# Recognition of a Histidine-Lined Cupin Site by a Helical Minibinder

Histidine is the signature of this site: several cluster on one face of the target, the Cupin domain-containing protein from *Terriglobus roseus*, with acids and arginines close by. The binder is a 94-residue, mostly helical minibinder. The structures and binding changes described here come from a computational model that scores predicted interfaces; none was measured.

Target sequence: MNRREMMIAVSASALLGKGLVAEAKTGSAAEPLLKDSKVYQFEDLPRVHLAHGQEDQVVLQGALATGEGLEVHETTLPPGQMPHLAHRHIHSELMLVRSGLLEFDNDGTKTVAGPGGVFFVGSNVLHAVKCVGDVAANYYVVAIGRG

Starting binder sequence: NKKKKRKEDEKYVENRALILRFLRFKARNLLEGAEQELEEEGESEEIEEEIEEYKDLVKNIEKLLRKFLKFAKRKRAQGSVTKKDAKKFFEANQ

Predicted structure:
């Protein structure tokens, strides 16, 4: 784990304040059941401003009626930036390019994709994303699995 | 107009909870990544310290989320939850 990923986590925590103290219970809040259909307007999405000019636009997070976890957000990534260094995790992801140019690193194989491009990341596959154009890129992230 | 204000306040409160869930998700990913790194590297005091930091981060976000959801539930039971209520909650829990 590297400093950039730590900086992202620390920056995000600072947005919510640093008053978290003392021992917390080991249990977590239950994941909300995603049972209502909704239309999400981009301009209404809550925004998280992260290091190096990254902005995440949060759509939803919860559990599906069939048991799968689902998390959806968009990311605006300035030229030359990565949201984090290469990583892997058990949940699968789709990254769907809305605008700009992204370099997707699929376990060492790098491919540039523009609007309409899609990167599917399987479970535990090492992957990374970088904005390689001269303008900011925006892409959707759909994280699938784990409730 | 009071109906519109209540809808806007509720949306603000829901968005705060959504942001907390999103931050928890990102923190859990950091933790998972560090745990995998330790498994690959074997013993590493540096990675073990990172893991403890990420565990604390996840735990702290979960505690704040749980407290906020409980707070919001109580306010709704008393009538409604407002943007002002949510702001006071986060000020008190800094």
């Amino acid at each position: 784990m590297n400093r950039r990923e730590m900086m992202i986590a620390v920056s995000a925590s600072a947005l919510l304040g640093k008053g978290l103290v003392a021992e917390a219970k080991t249990g977590s809040a239950a994941e909300p059941l995603l049972k209502d259909s909704k239309v999400y307007q981009f301009e209404d999405l809550p925004r998280v401003h992260l290091a190096h000019g990254q902005e995440d636009q949060v759509v939803l997070q919860g559990a599906l009626a069939t048991g799968e976890g689902l998390e959806v957000h968009e990311t605006t990534l300035p030229p030359g930036q990565m949201p984090h260094l290469a990583h892997r995790h058990i949940h699968s992801e789709l990254m769907l390019v809305r605008s700009g140019l992204l370099e997707f690193d699929n376990d060492g194989t790098k491919t540039v994709a523009g609007p309409g491009g899609v990167f599917f990341v399987g479970s535990n596959v090492l992957h990374a994303v970088k904005c390689v154009g001269d303008v900011a890129a925006n892409y959707y992230v759909v994280a699938i699995g784990r409730g | 107009n009071k109906k519109k204000k209540r809808k806007e306040d509720e949306k603000y409160v829901e968005n705060r909870a959504l942001i907390l869930r999103f931050l928890r998700f990102k923190a859990r990913n950091l933790l998972e990544g560090a745990e995998q790194e330790l498994e690959e590297e074997g013993e590493s005091e540096e990675i073990e310290e990172e893991i403890e930091e990420y565990k604390d981060l996840v735990k702290n976000i979960e505690k704040l989320l749980r407290k906020f959801l409980k707070f919001a539930k109580r306010k709704r039971a008393q009538g409604s939850v407002t943007k002002k209520d949510a702001k006071k909650f986060f000020e008190a829990n800094q």

On the target, H87, H89 and H91 line one loop, with E71 and H73 on neighboring strands. Around them lie a greasy patch (V48, V58, L60), the acids E31, D44 and D56, the bases R3, R4, R88 and R146, and an N-terminal helix ending in L15 and L16. In the starting model, binder helix 1 crossed the histidine face, its F22 among V48, D56, V58, E71 and H73, while helix 2 lay near target residues 20 to 29. Each mutant below was compared with the baseline, the best design up to that point.

## 1. E37N/E53A/Q94R

It was E37N/E53A/Q94R whose consequences for binding were computed first: binding held, and the baseline stayed. E37 (helix 1) and E53 (helix 2) had no steady target contact, and Q94, at the C-terminal end, only grazed K18 and G19. Afterward N37 brushed R88, while A53 and R94 touched nothing steadily. The pose shifted, and L20 and L23 lost their packing on L16. Little had rested on the original side chains, which may explain the small effect.

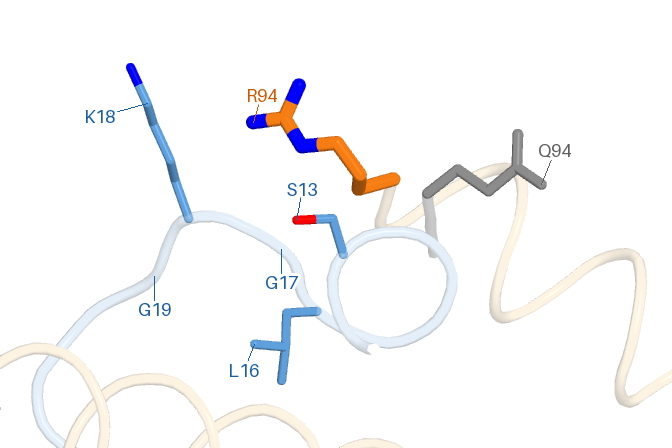
The Q94R substitution near target residues L16, K18 and G19, with the old side chain gray, the new one orange and the target blue. Here and below, any dashes link polar atoms that lie close in one sampled model; the text counts only contacts that most of the models share.

## 2. F22P/E32R

Per the model, F22P/E32R probably impaired recognition of the target, and severely; the baseline stayed. Both positions are in helix 1. F22 had packed in the greasy patch, and E32 had paired with R146 and hydrogen-bonded to the backbone of I90. Neither replacement could be placed with confidence. Proline disrupts helices, and arginine brings a positive charge toward R146, so either could have contributed.

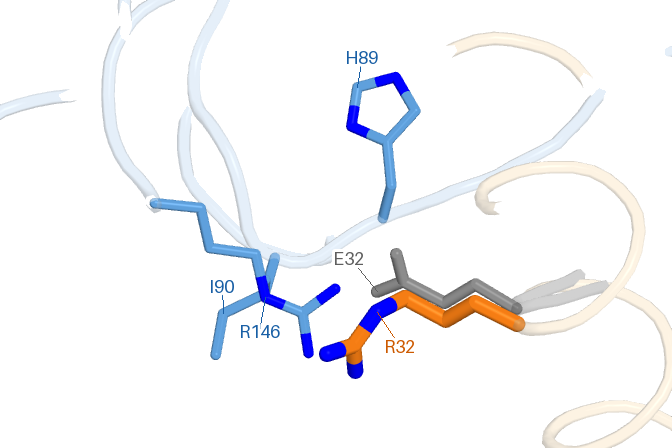
E32R laid onto the earlier design's pose, with target residues H89, I90 and R146.

## 3. E32D/G33D/Q36F

Where E32D/G33D/Q36F was made in helix 1, the binder's predicted affinity climbed, and this mutant became the baseline. D32 kept every contact of E32, including the R146 salt bridge. G33 had touched nothing; D33 packed on H87 and hydrogen-bonded to the backbone of R88. F36 still packed on R88 but gave up a hydrogen bond to N124. The new contacts at D33 plausibly helped, though the three substitutions were not separated.

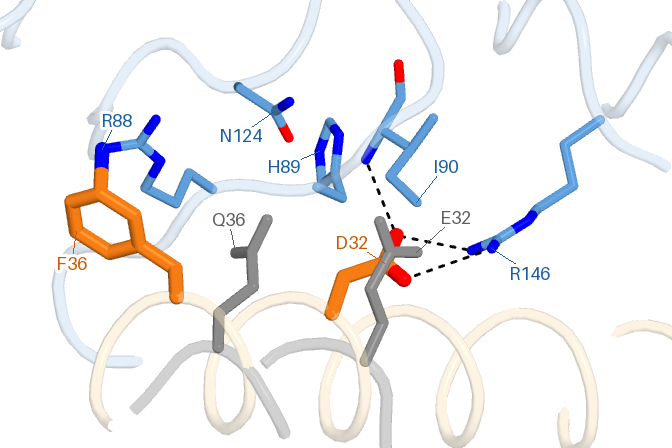
E32D and Q36F beside target residues R88, H89, I90, N124 and R146.

## 4. K11Y/L30V/E50W

K11Y/L30V/E50W appeared inconsequential for binding in the model, and the baseline was kept. In helix 1, K11 had paired with D44; Y11 packed there instead and hydrogen-bonded to its backbone. Position 30 had no steady contact either way. In helix 2, E50 gave up a salt bridge with R4, while W50 packed on R3 and M6. One kind of contact seems to have stood in for another.

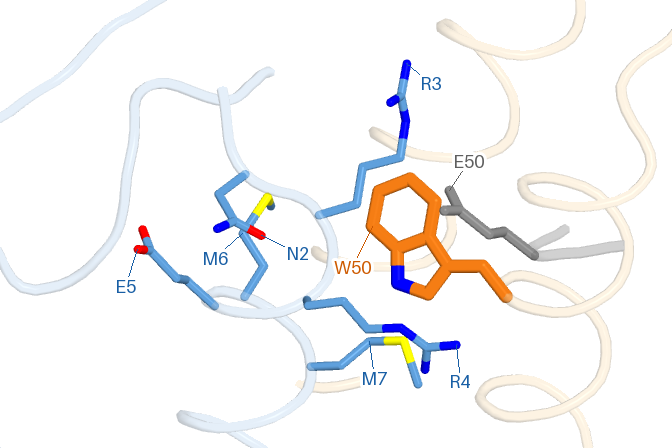
E50W among target residues R3, R4 and M6.

## 5. D33E/A34F/F36R

Here is what D33E/A34F/F36R did to this binder: it lowered predicted affinity, and the baseline stayed. In helix 1, E33 kept its packing on H87 and hydrogen-bonded to that side chain, but lost D33's bond to the backbone of R88. R36 bonded to that backbone instead, yet set one positive charge near another, a likely cost. F34 made no steady contact, and the R21–E31 salt bridge disappeared.

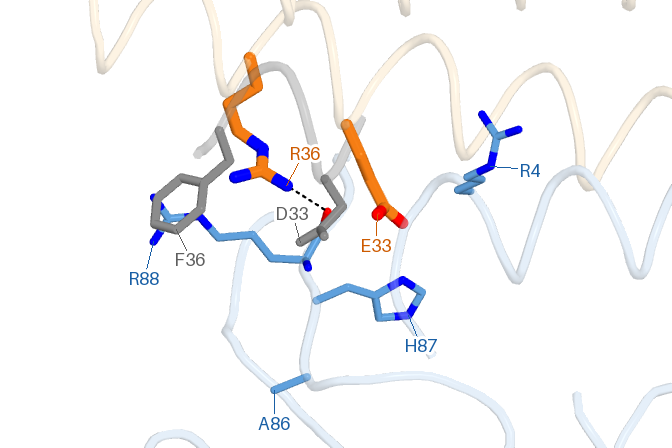
D33E and F36R beside target residues H87 and R88.

## 6. R16M/L64Y

If we introduced R16M/L64Y, what we saw was steady predicted binding; the baseline stayed. R16 (helix 1) had only grazed L15, and M16 touched nothing steadily. L64 (helix 2) had lightly met L16 and L20, whereas Y64 reached only A14. The pose shifted, bringing L23 onto S13 and A14 and K26 onto V10. These gains may have offset the losses.

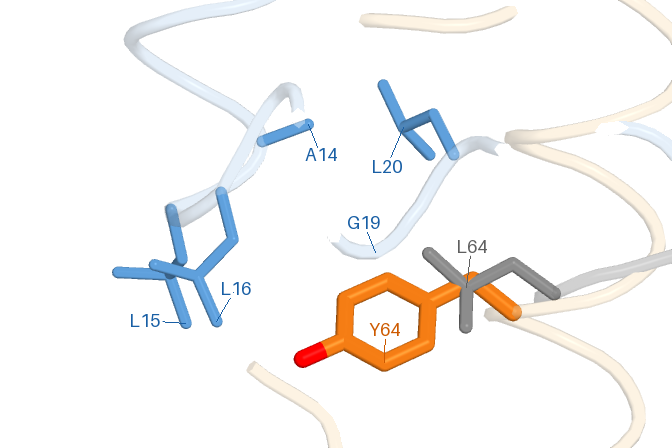
L64Y near target residues A14, L16 and L20.

## 7. F22S/F36E/Y54W

It was F22S/F36E/Y54W whose consequences were computed next: predicted binding worsened greatly, and the baseline stayed. In helix 1, small S22 lost the firm packing of F22 on V48, D56, V58 and H73, a probable reason for the drop. E36 only brushed R88 and N124. In helix 2, W54 gained packing on R3, R4 and M7, which did not rescue the mutant.

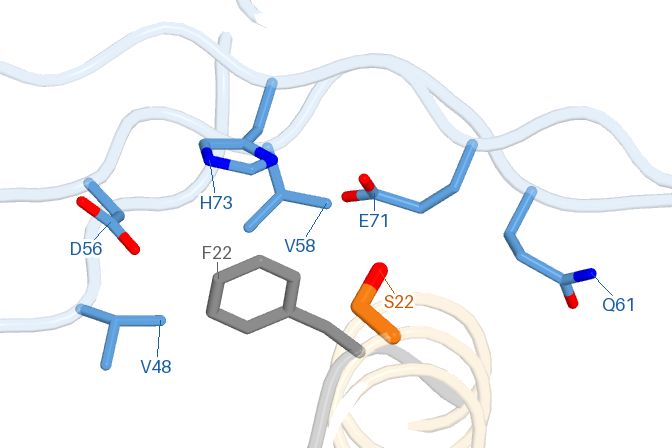
F22S at target residues V48, D56, V58, E71 and H73.

## 8. N15D/R66A

Per the model, N15D/R66A probably enhanced recognition of the target, and this mutant became the baseline. In helix 1, D15 packed on P46 just as N15 had. In helix 2, R66 had hovered near K25, T26 and G27; A66 packed on S28 and A29. Removing a positive charge from K25's vicinity may have helped, but the two substitutions were not separated.

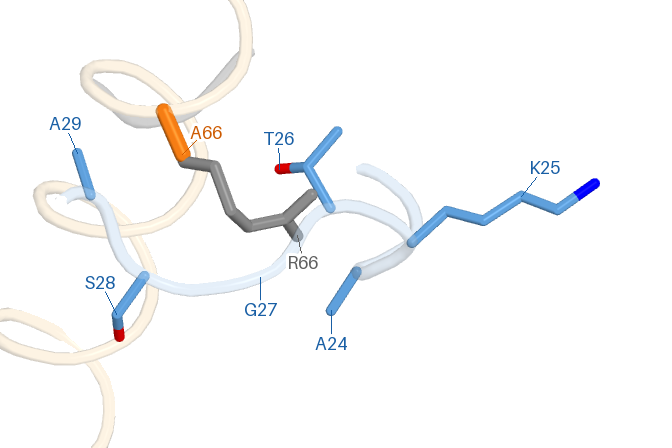
R66A beside target residues K25, T26, G27, S28 and A29.

## 9. F22T/E40D/N93W

Where F22T/E40D/N93W was made, the binder's predicted affinity slipped, and the baseline stayed. T22 (helix 1) only grazed V58, Q61 and E71, losing the broad packing of F22; its smaller size is a likely cause. D40 (helix 1) kept the salt bridge with R88. W93, near the C-terminus, merely brushed G19 and A22.

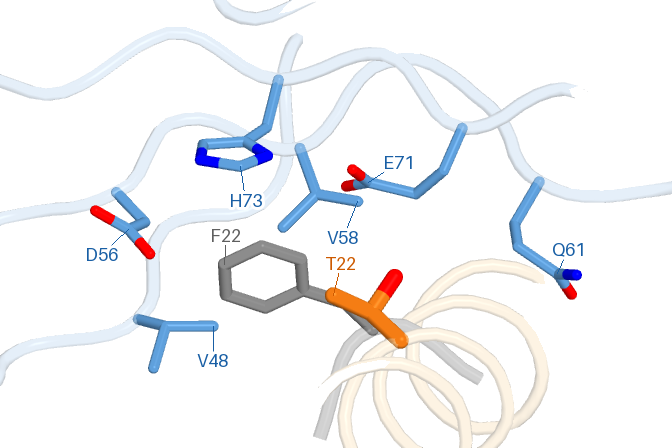
F22T at target residues V48, D56, V58, E71 and H73.

## 10. K11A/A34L/E37A

K11A/A34L/E37A appeared detrimental to binding in the model, and the baseline was retained. All three positions are in helix 1. A11 lost both the packing on D44 and the hydrogen bond to its backbone; A37 lost a salt bridge with R3; L34 lost A34's packing on R3. Alanine cannot replace charged side chains in such contacts, which fits the decline.

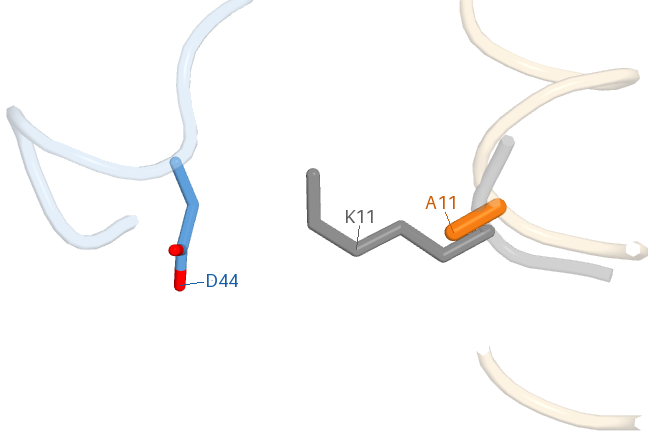
K11A beside target residue D44.

## 11. D33Q/E53D

Here is what D33Q/E53D did to this binder: it lowered predicted affinity, leaving the baseline in place. In helix 1, Q33 still met H87 and the backbone of R88 but lost D33's salt bridge with R3, as expected of a neutral side chain. In helix 2, D53 kept its salt bridge with R4. The R21–E31 salt bridge was also lost.

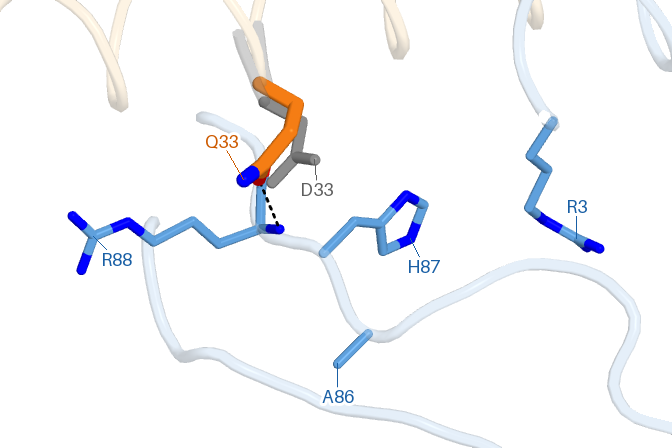
D33Q among target residues R3, H87 and R88.

## 12. R21H/K26W

If we introduced R21H/K26W, what we saw was much looser predicted binding; the baseline stayed. Both positions are in helix 1. H21 still packed on P32 and Q61, and hydrogen-bonded to Q61, but gave up the salt bridge with E31. W26 moved onto H84 and H87, abandoning K26's salt bridge with D56. Losing two charge pairs probably mattered.

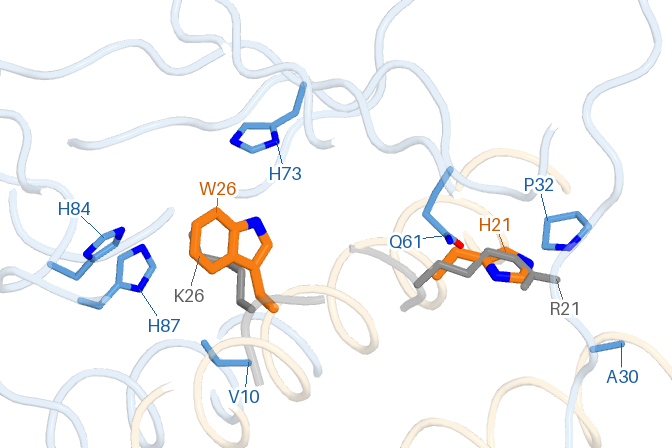
R21H and K26W near target residues P32, Q61, H84 and H87.

## 13. F22H/L23K/K59Q

It was F22H/L23K/K59Q whose consequences were computed next: predicted binding improved, and this mutant became the baseline. In helix 1, H22 kept its packing on D56, V58 and H73, lost V48, and added hydrogen bonds to D56 and E71. K23 exchanged packing on V10, S13 and A14 for contact with L16, including its backbone. Position 59 (helix 2) touched nothing steadily. An aromatic yet polar ring plausibly suits the acids around position 22.

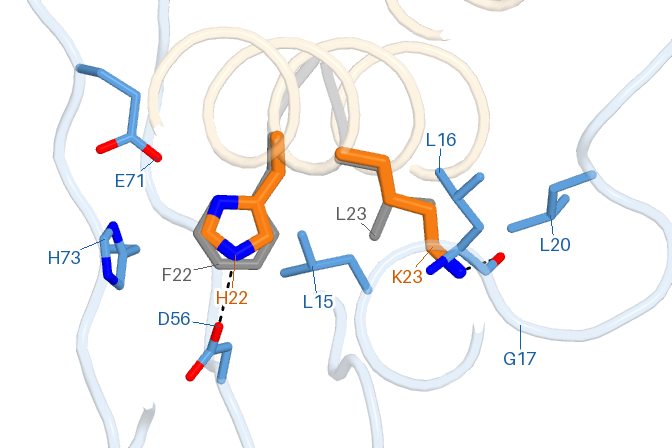
F22H and L23K near target residues L16, D56, E71 and H73.

## 14. R24K/F25W/D33H

Per the model, R24K/F25W/D33H probably impaired recognition of the target, and severely; the baseline stayed. All three positions are in helix 1. K24 lost the salt bridge with E31, and H33 lost those with R3 and the backbone bonds to R88. W25 gained many contacts, from G69 to G147, but the pose shifted. Its bulk may have forced that shift; more contacts did not mean better predicted binding.

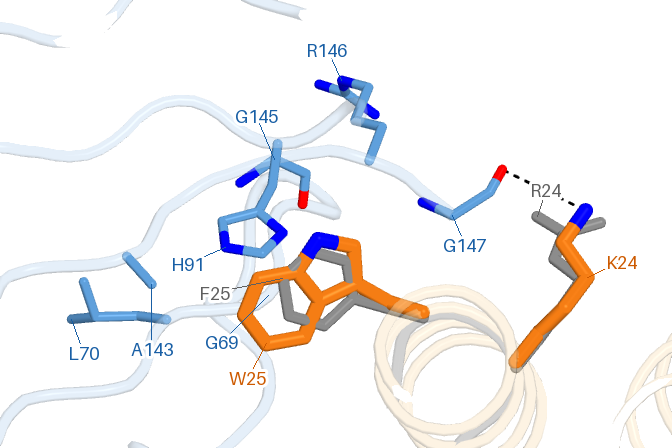
R24K and F25W, the old binder laid onto the new pose, near target residues H91, A143, G145 and R146.

## 15. E37D/E40S/I47L

Where E37D/E40S/I47L was made, the binder's predicted affinity was preserved, and the baseline was unchanged. In helix 1, D37 left R3 and R4 to pair with R88, while S40 lost its own R88 salt bridge. In helix 2, L47 lost packing on R4. The acid at 37 may have compensated for the one removed at 40.

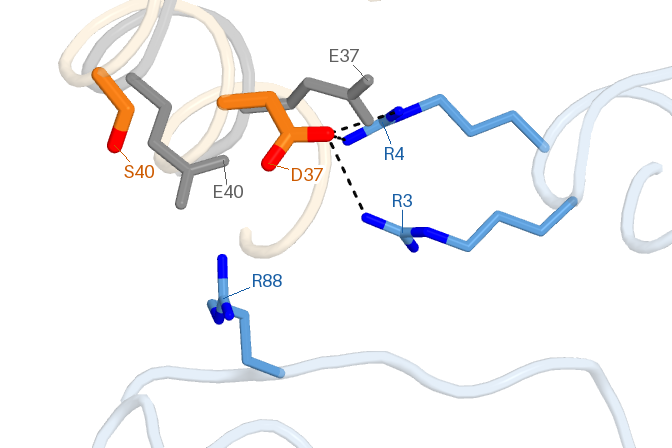
E37D and E40S beside target residues R3, R4 and R88.

## The best design

The best design was the F22H/L23K/K59Q mutant, which also carried N15D/R66A and E32D/G33D/Q36F. It was predicted to bind far better than the starting binder.

Final binder sequence: NKKKKRKEDEKYVEDRALILRHKRFKARNLLDDAEFELEEEGESEEIEEEIEEYKDLVQNIEKLLAKFLKFAKRKRAQGSVTKKDAKKFFEANQ

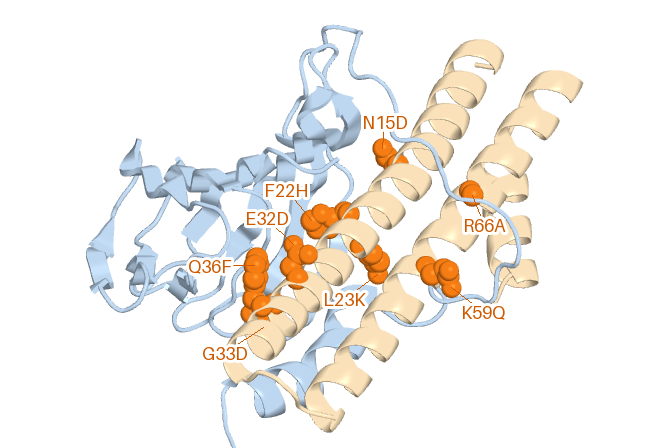
The whole final complex, with the target pale blue, the binder pale orange and the side chains that differ from the start as orange spheres.

## What this target wants from a binder

The predictions favor a helix 1 that carries most of the interface. Position 22 wants a ring that fills the space between V58 and H73: phenylalanine served, and histidine, which also bonds to D56 and E71, came with a better prediction. Serine, threonine and proline there all accompanied losses. Position 33 favors aspartate, which meets R3, H87 and R88 together; glutamate, glutamine and histidine each came with a decline. An acid at 32 suits R146.

Basic side chains at 21, 24 and 26 match E31 and D56, and mutants that gave up these pairs fared worse. Position 11 should keep a side chain able to reach D44, whether lysine or tyrosine. Position 36 favors phenylalanine over either charge tried. Positions 37 and 40 look more tolerant. On helix 2, a small residue at 66 suits S28 and A29.

What to avoid is small or helix-breaking residues at 22, positive charge beside R88 or R146, and tryptophan at 25 or 26. Most of these substitutions were made in company, so each lesson remains an inference.